Nanobody variants against a polyhydroxyalkanoic acid system protein

The site on this betaproteobacterial polyhydroxyalkanoic acid system protein posed a mixed chemical problem. Its phenylalanine, leucine and isoleucine side chains offered nonpolar surface to bury, but lay beside acidic and basic residues that are costly to remove from water.

Target sequence: MSVITFQRKHGKSESDARAAAENMALQLKKEFDLEYVWDGEVMQFKRPGVSGELTLDKQNVILTIRLGLFLSALRPRIEREVHRFLDENFQA

Starting nanobody sequence: QLQLVESGGGLVQAGGSMRLSCAASGSIAKDLMGWHRQAPGKQRELVAAIFFRLILYDDSVKGRFTISRDNTKNTVYLQMNSLKVEDTAVYYCARIDDNTDRVLYWGQGTQVTVSS

In silico complex, binder last:
């Protein structure tokens, strides 16, 4: 099992950061069938073999991803996809 | 119960090409699917895996084999190019547990024999 943490400064207002996180979640649901739910400033997402959280604070988006045993072998590909999603939604 | 049926195996000359197909009895669009092979006297080993658009190859086949999937036909393919005698094996389609690395369902297998 692999645990991967990503952090980016987002440079957005709180409402804009939340909208960006929501857009990212909709992309993840469409492309990888990940379901999500908000609990305060934390978005929890999951499917079999993948789970994690996205946390927003005033300056940062923090994303933690937990991979099951086999999907850990795809970690370099998954990291590349995560960087793409973060770049598309949180980079200025 | 998901059933997996491989086809396309046979005899081929070294340097040749062959495409294997794996027909699934239900949807595989969201599944981790793989091809394994078992050569005579060896353990069954993973050759390639596909999960959505994410693909993994064993180093011994990278650049020569291509895994793909047609979700409308519930079918996984393995295109094998530049075949070598050491690729001779029974090839199995598998659905792999995303969490545990266990194979949940195996196909019956299809023989691939590469002659020099």

All structures and outcomes here were computed, and binding was never measured. Residues were numbered sequentially along each chain, not by an antibody scheme. Each mutant was made from the incumbent, the best design up to that point, and compared with it.

(1) R53Y replaced a CDR2 arginine that formed salt bridges with target Glu31 and Glu81, rested on target Phe32 and lay near the like-charged target Arg84. In silico, the edit lowered affinity. No reliable pose emerged, but a rigid ring may have fitted poorly where a flexible chain had lain.

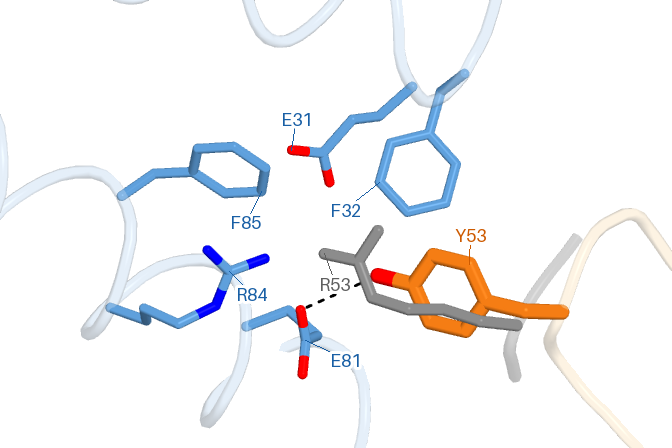
R53Y near target Glu31, Phe32, Glu81 and Arg84, with the old side chain gray, the new one orange and target residues blue. The close-ups each come from a single predicted structure, whose polar contacts are dashed; only those that persist from model to model count as bonds in the text.

(2) R53S put a small hydroxyl side chain in place of the same arginine, which reached target Glu31, Phe32 and Glu81. The mutant was predicted to underperform the incumbent. Its placement was uncertain, though serine was probably too short to cover Phe32.

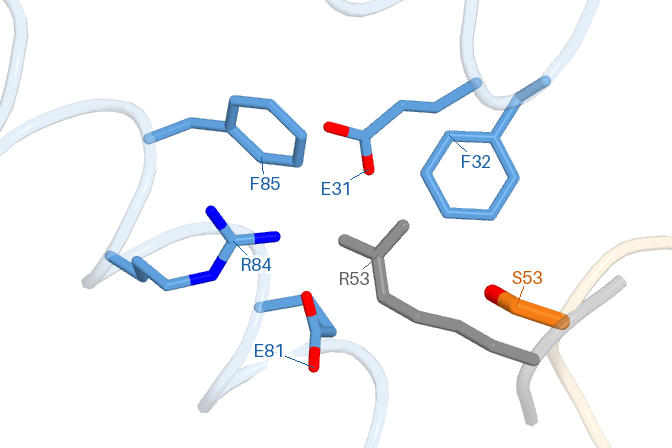
R53S beside target Glu31, Phe32, Glu81 and Arg84.

(3) L32F enlarged a CDR1 leucine that lay against target Phe70. The edit weakened predicted affinity. The complex could not be modelled with confidence; one possibility was that the space beside Phe70 could not take another ring.

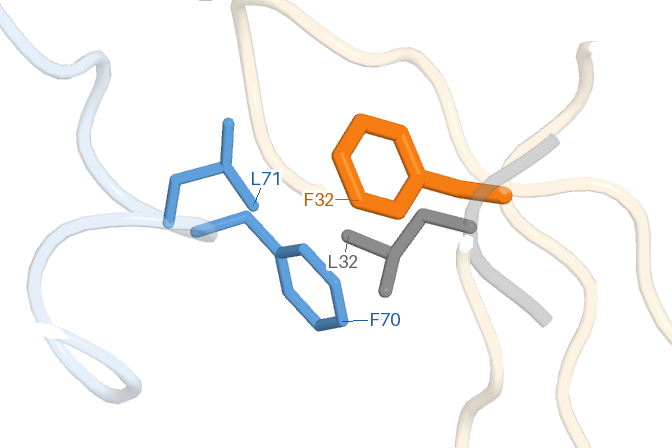
L32F with target Phe70 and Leu71.

(4) K30N shortened and neutralized a CDR1 lysine that lay along target Asp33, paired with its charge, and made a backbone hydrogen bond to target Arg47. With this edit, computed affinity was severely compromised. No dependable structure resulted, but loss of the salt bridge was a plausible cause.

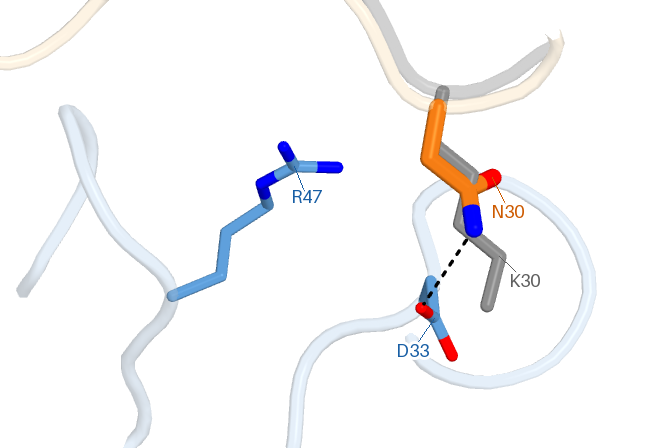
K30N with target Asp33 and Arg47.

(5) N99Y changed a CDR3 asparagine whose backbone hydrogen-bonded to that of target Leu69. In silico, affinity fell. The binding mode was unresolved, although a bulky ring might have disturbed the close approach of the two backbones.

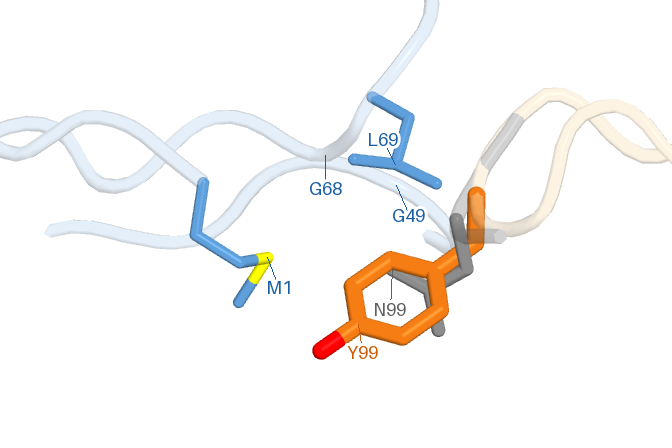
N99Y near target Gly49, Gly68 and Leu69.

(6) L56Y replaced a CDR2 leucine that touched target Phe70 and Leu74. The mutant ranked below the incumbent in the prediction. It could not be placed reliably, and tyrosine may have been too large or too polar for this hydrophobic patch.

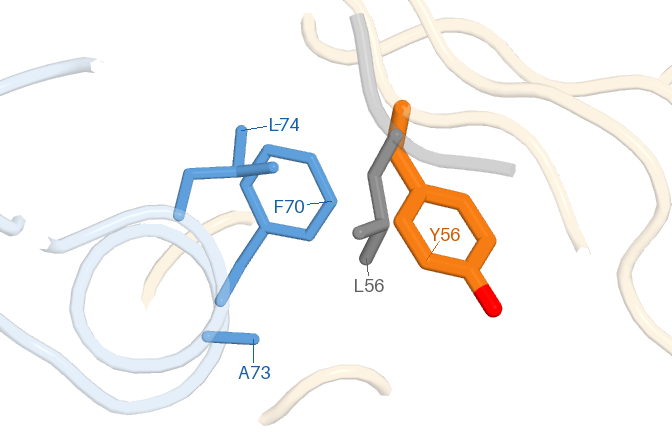
L56Y with target Phe70, Ala73 and Leu74.

(7) F51L put a smaller aliphatic side chain in place of a CDR2 ring that contacted target Arg47 and Leu71. The edit greatly improved predicted affinity and was carried forward. Binder Leu51 met target Arg47 and Phe70. Elsewhere, binder Leu54 reached target Arg77 and binder Asn99 hydrogen-bonded to the backbone of target Gly49, while binder Arg53 neared the like charge of Arg77 and binder Asp101 left Phe70. These scattered changes suggested that removing the ring let the nanobody settle differently.

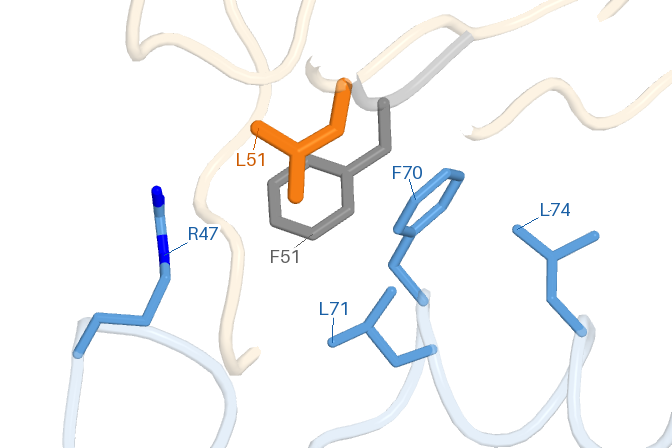
F51L among target Arg47, Phe70, Leu71 and Leu74.

(8) D98L removed a CDR3 carboxylate that formed a salt bridge with target Arg47 and touched target Pro48. Introduced into the binder, it sharply reduced computed affinity. No trustworthy pose was obtained. Leucine presumably gave up the charge pair without supplying anything in return.

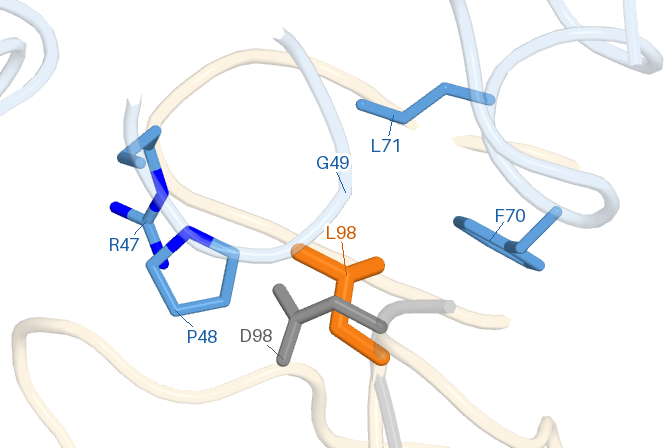
D98L near target Arg47, Pro48, Gly49 and Phe70.

(9) L51I moved the branch point of the CDR2 leucine that rested on target Arg47 and Phe70. In silico, affinity dropped steeply. Isoleucine only grazed those residues and target Leu71; binder Leu54 also lost target Phe32, and binder Asp101 lost target Leu69. Branching next to the backbone apparently spoiled the fit despite the unchanged size.

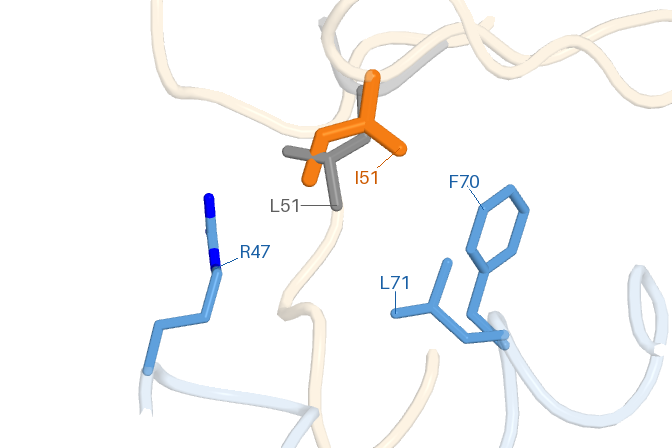
L51I with target Arg47, Phe70 and Leu71.

(10) F52E put an acid in place of a CDR2 ring lying against target Phe32 and Arg47. The mutant was predicted to fall far short of the incumbent. Its pose was uncertain, but any attraction to Arg47 seemingly failed to repay the lost nonpolar packing.

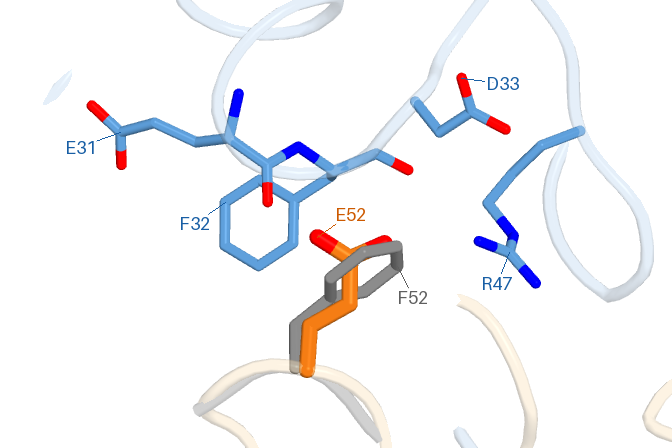
F52E, laid onto the earlier design's pose, near target Glu31, Phe32, Asp33 and Arg47.

(11) L54F enlarged a CDR2 leucine that contacted target Phe32, Arg77 and Ile78. The edit strongly improved predicted affinity and joined F51L in the incumbent. The ring kept those partners and added target Leu71 and Glu81, probably filling a hollow that leucine had left partly empty.

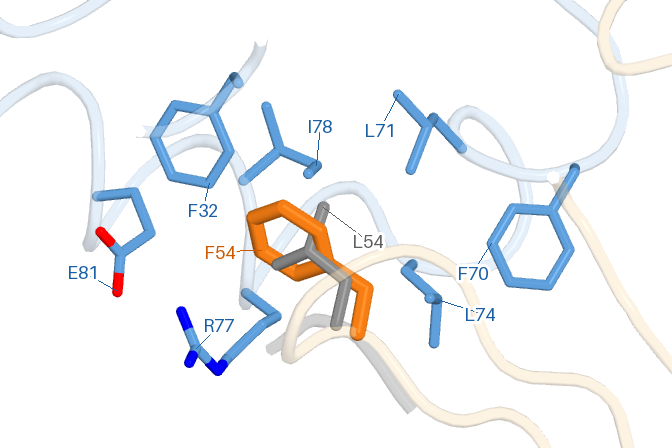
L54F among target Phe32, Leu71, Arg77, Ile78 and Glu81.

(12) N99R placed a long cation at the CDR3 position whose backbone paired with that of target Leu69. The resulting affinity was compromised in the model. That pairing survived, but binder Asp101 lost its hydrogen bond to the backbone of target Phe70. As with tyrosine, a large side chain may have unsettled the loop.

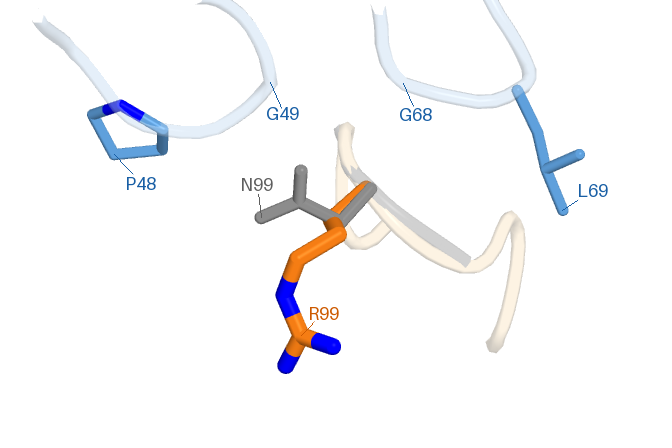
N99R near target Pro48, Gly49, Gly68 and Leu69.

(13) F54W expanded the CDR2 ring seated among target Phe32, Leu71, Arg77, Ile78 and Glu81. In silico, the edit lowered affinity. Tryptophan gained target Leu74 but lost Glu81, suggesting that the larger ring had to sit differently in the hollow.

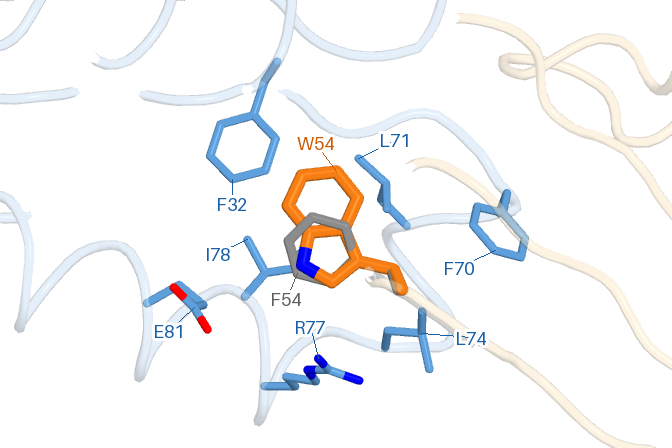
F54W among target Phe32, Leu71, Leu74, Arg77, Ile78 and Glu81.

(14) R53Q neutralized the CDR2 arginine that bridged target Glu31 and Glu81 and covered target Phe32, close to target Arg77 and Arg84. The mutant roughly matched the incumbent in the prediction and was not retained. Glutamine stayed on Phe32 and made a backbone hydrogen bond to Arg77, which binder Phe54 no longer touched. Relief of repulsion may have offset the lost salt bridges. Tyrosine and serine, tested in an earlier background, lacked glutamine's long, flexible chain.

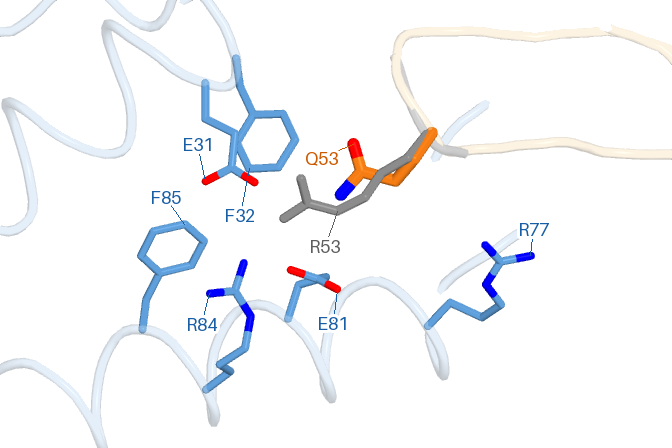
R53Q near target Glu31, Phe32, Arg77, Glu81 and Arg84.

(15) L51F restored the original CDR2 ring where leucine now touched only target Phe70. The edit greatly weakened predicted affinity. Phenylalanine contacted target Arg47, Phe70 and Leu71, but the hydrogen bond from binder Asp101 to the Phe70 backbone disappeared. The extra bulk may have bought local contact at the expense of CDR3 seating.

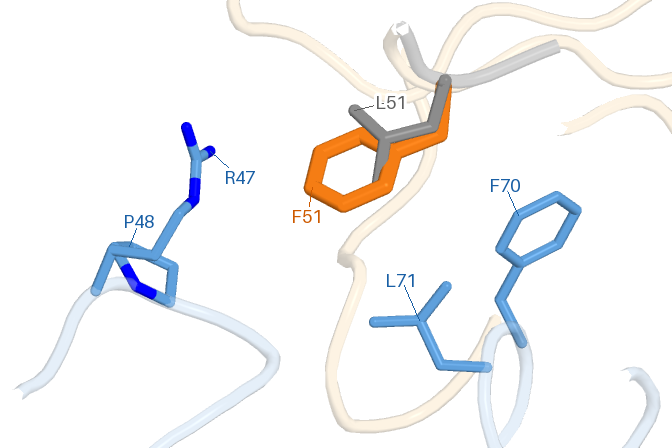
L51F with target Arg47, Pro48, Phe70 and Leu71.

(16) F54M substituted a flexible thioether for the CDR2 ring held by target Phe32, Leu71, Arg77, Ile78 and Glu81. With this edit, computed affinity was heavily compromised. Methionine kept most of these partners, exchanging Glu81 for target Phe70, so the contacts alone did not explain so large a loss. A flat, rigid shape probably mattered.

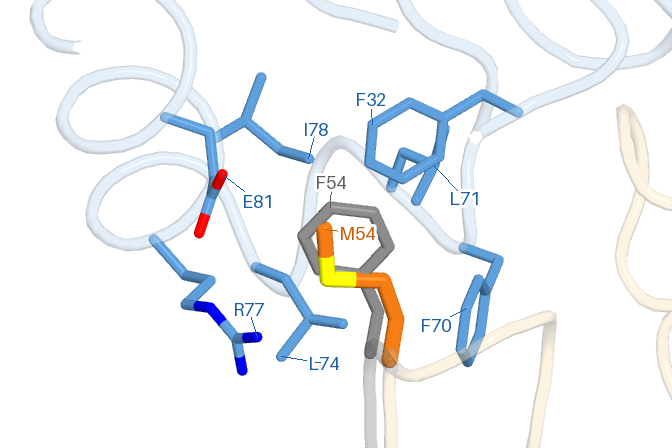
F54M among target Phe32, Phe70, Leu71, Arg77, Ile78 and Glu81.

(17) D98P replaced the CDR3 aspartate that paired with target Arg47 and touched target Pro48. In silico, the edit raised affinity, and it was carried forward. Proline lay against target Pro48 and Gly49, and the model showed backbone hydrogen bonding with target Leu69 and Phe70. Unlike leucine, it may have repaid the lost salt bridge by holding the loop in a shape suited to backbone pairing.

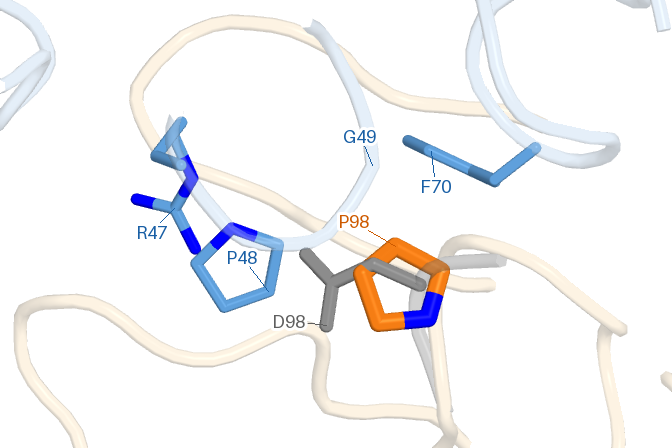
D98P near target Arg47, Pro48, Gly49 and Phe70.

(18) L51M put an unbranched chain in place of the CDR2 leucine resting on target Phe70. The mutant was predicted to be about level with the incumbent, and leucine stayed. Methionine touched Phe70 and target Leu71, and binder Phe54 also reached Phe70. Like leucine, it avoided both a ring and a branch next to the backbone, which may explain the tolerance.

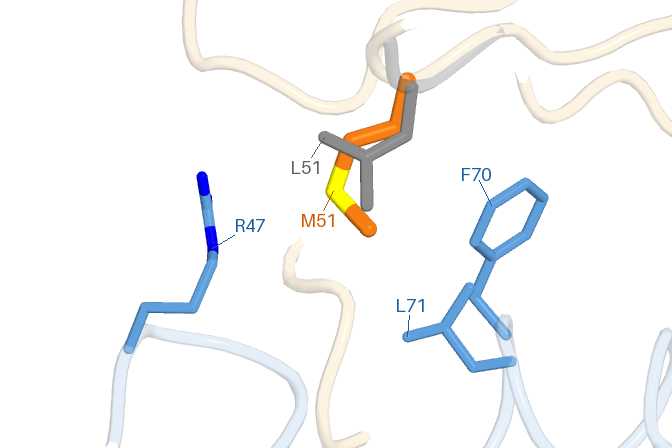
L51M with target Arg47, Phe70 and Leu71.

(19) D101I replaced a CDR3 aspartate that touched target Leu69 and hydrogen-bonded to the backbone of target Phe70. The edit left predicted affinity essentially unchanged and was not kept. Isoleucine lay against both residues, so nonpolar contact apparently made up for the hydrogen bond.

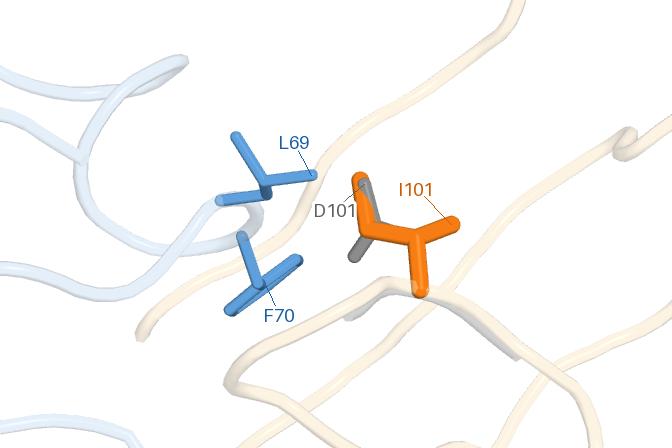
D101I with target Leu69 and Phe70.

The best design carried F51L, L54F and D98P. It ranked far above the start, and its interface was predicted with confidence.

Final nanobody sequence: QLQLVESGGGLVQAGGSMRLSCAASGSIAKDLMGWHRQAPGKQRELVAAILFRFILYDDSVKGRFTISRDNTKNTVYLQMNSLKVEDTAVYYCARIDPNTDRVLYWGQGTQVTVSS

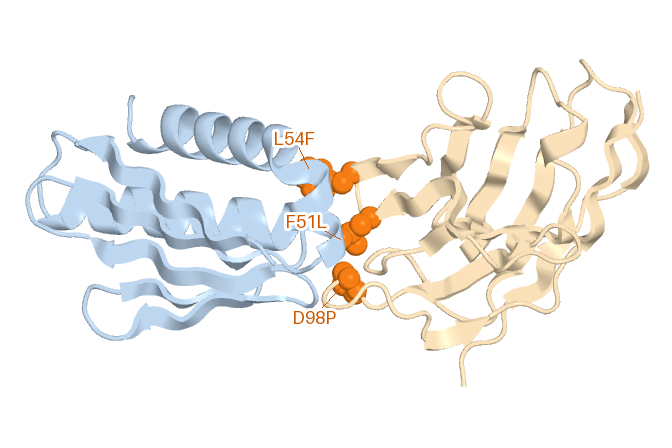
The final complex, with the target pale blue, the binder pale orange and side chains that differ from the start as orange spheres.

Overall, the predictions favored a closely fitted nonpolar core. Binder Leu32, Ala49, Leu51 and Leu56 surrounded target Phe70, and aromatic residues at binder positions 32, 51 and 56 fared worse. Position 51 accepted leucine or methionine but not isoleucine. Binder Phe52 and Phe54 covered target Phe32. An acid at position 52 was strongly disfavored, and at position 54 phenylalanine outranked tryptophan and far outranked leucine and methionine.

Around this core, the predictions favored keeping binder Lys30 opposite target Asp33, and a long polar side chain, arginine or glutamine, at binder position 53. In CDR3 they favored Pro98 and Asn99 for backbone pairing around target Leu69, and disfavored leucine at 98 and tyrosine or arginine at 99. Binder position 101 accepted either aspartate or isoleucine.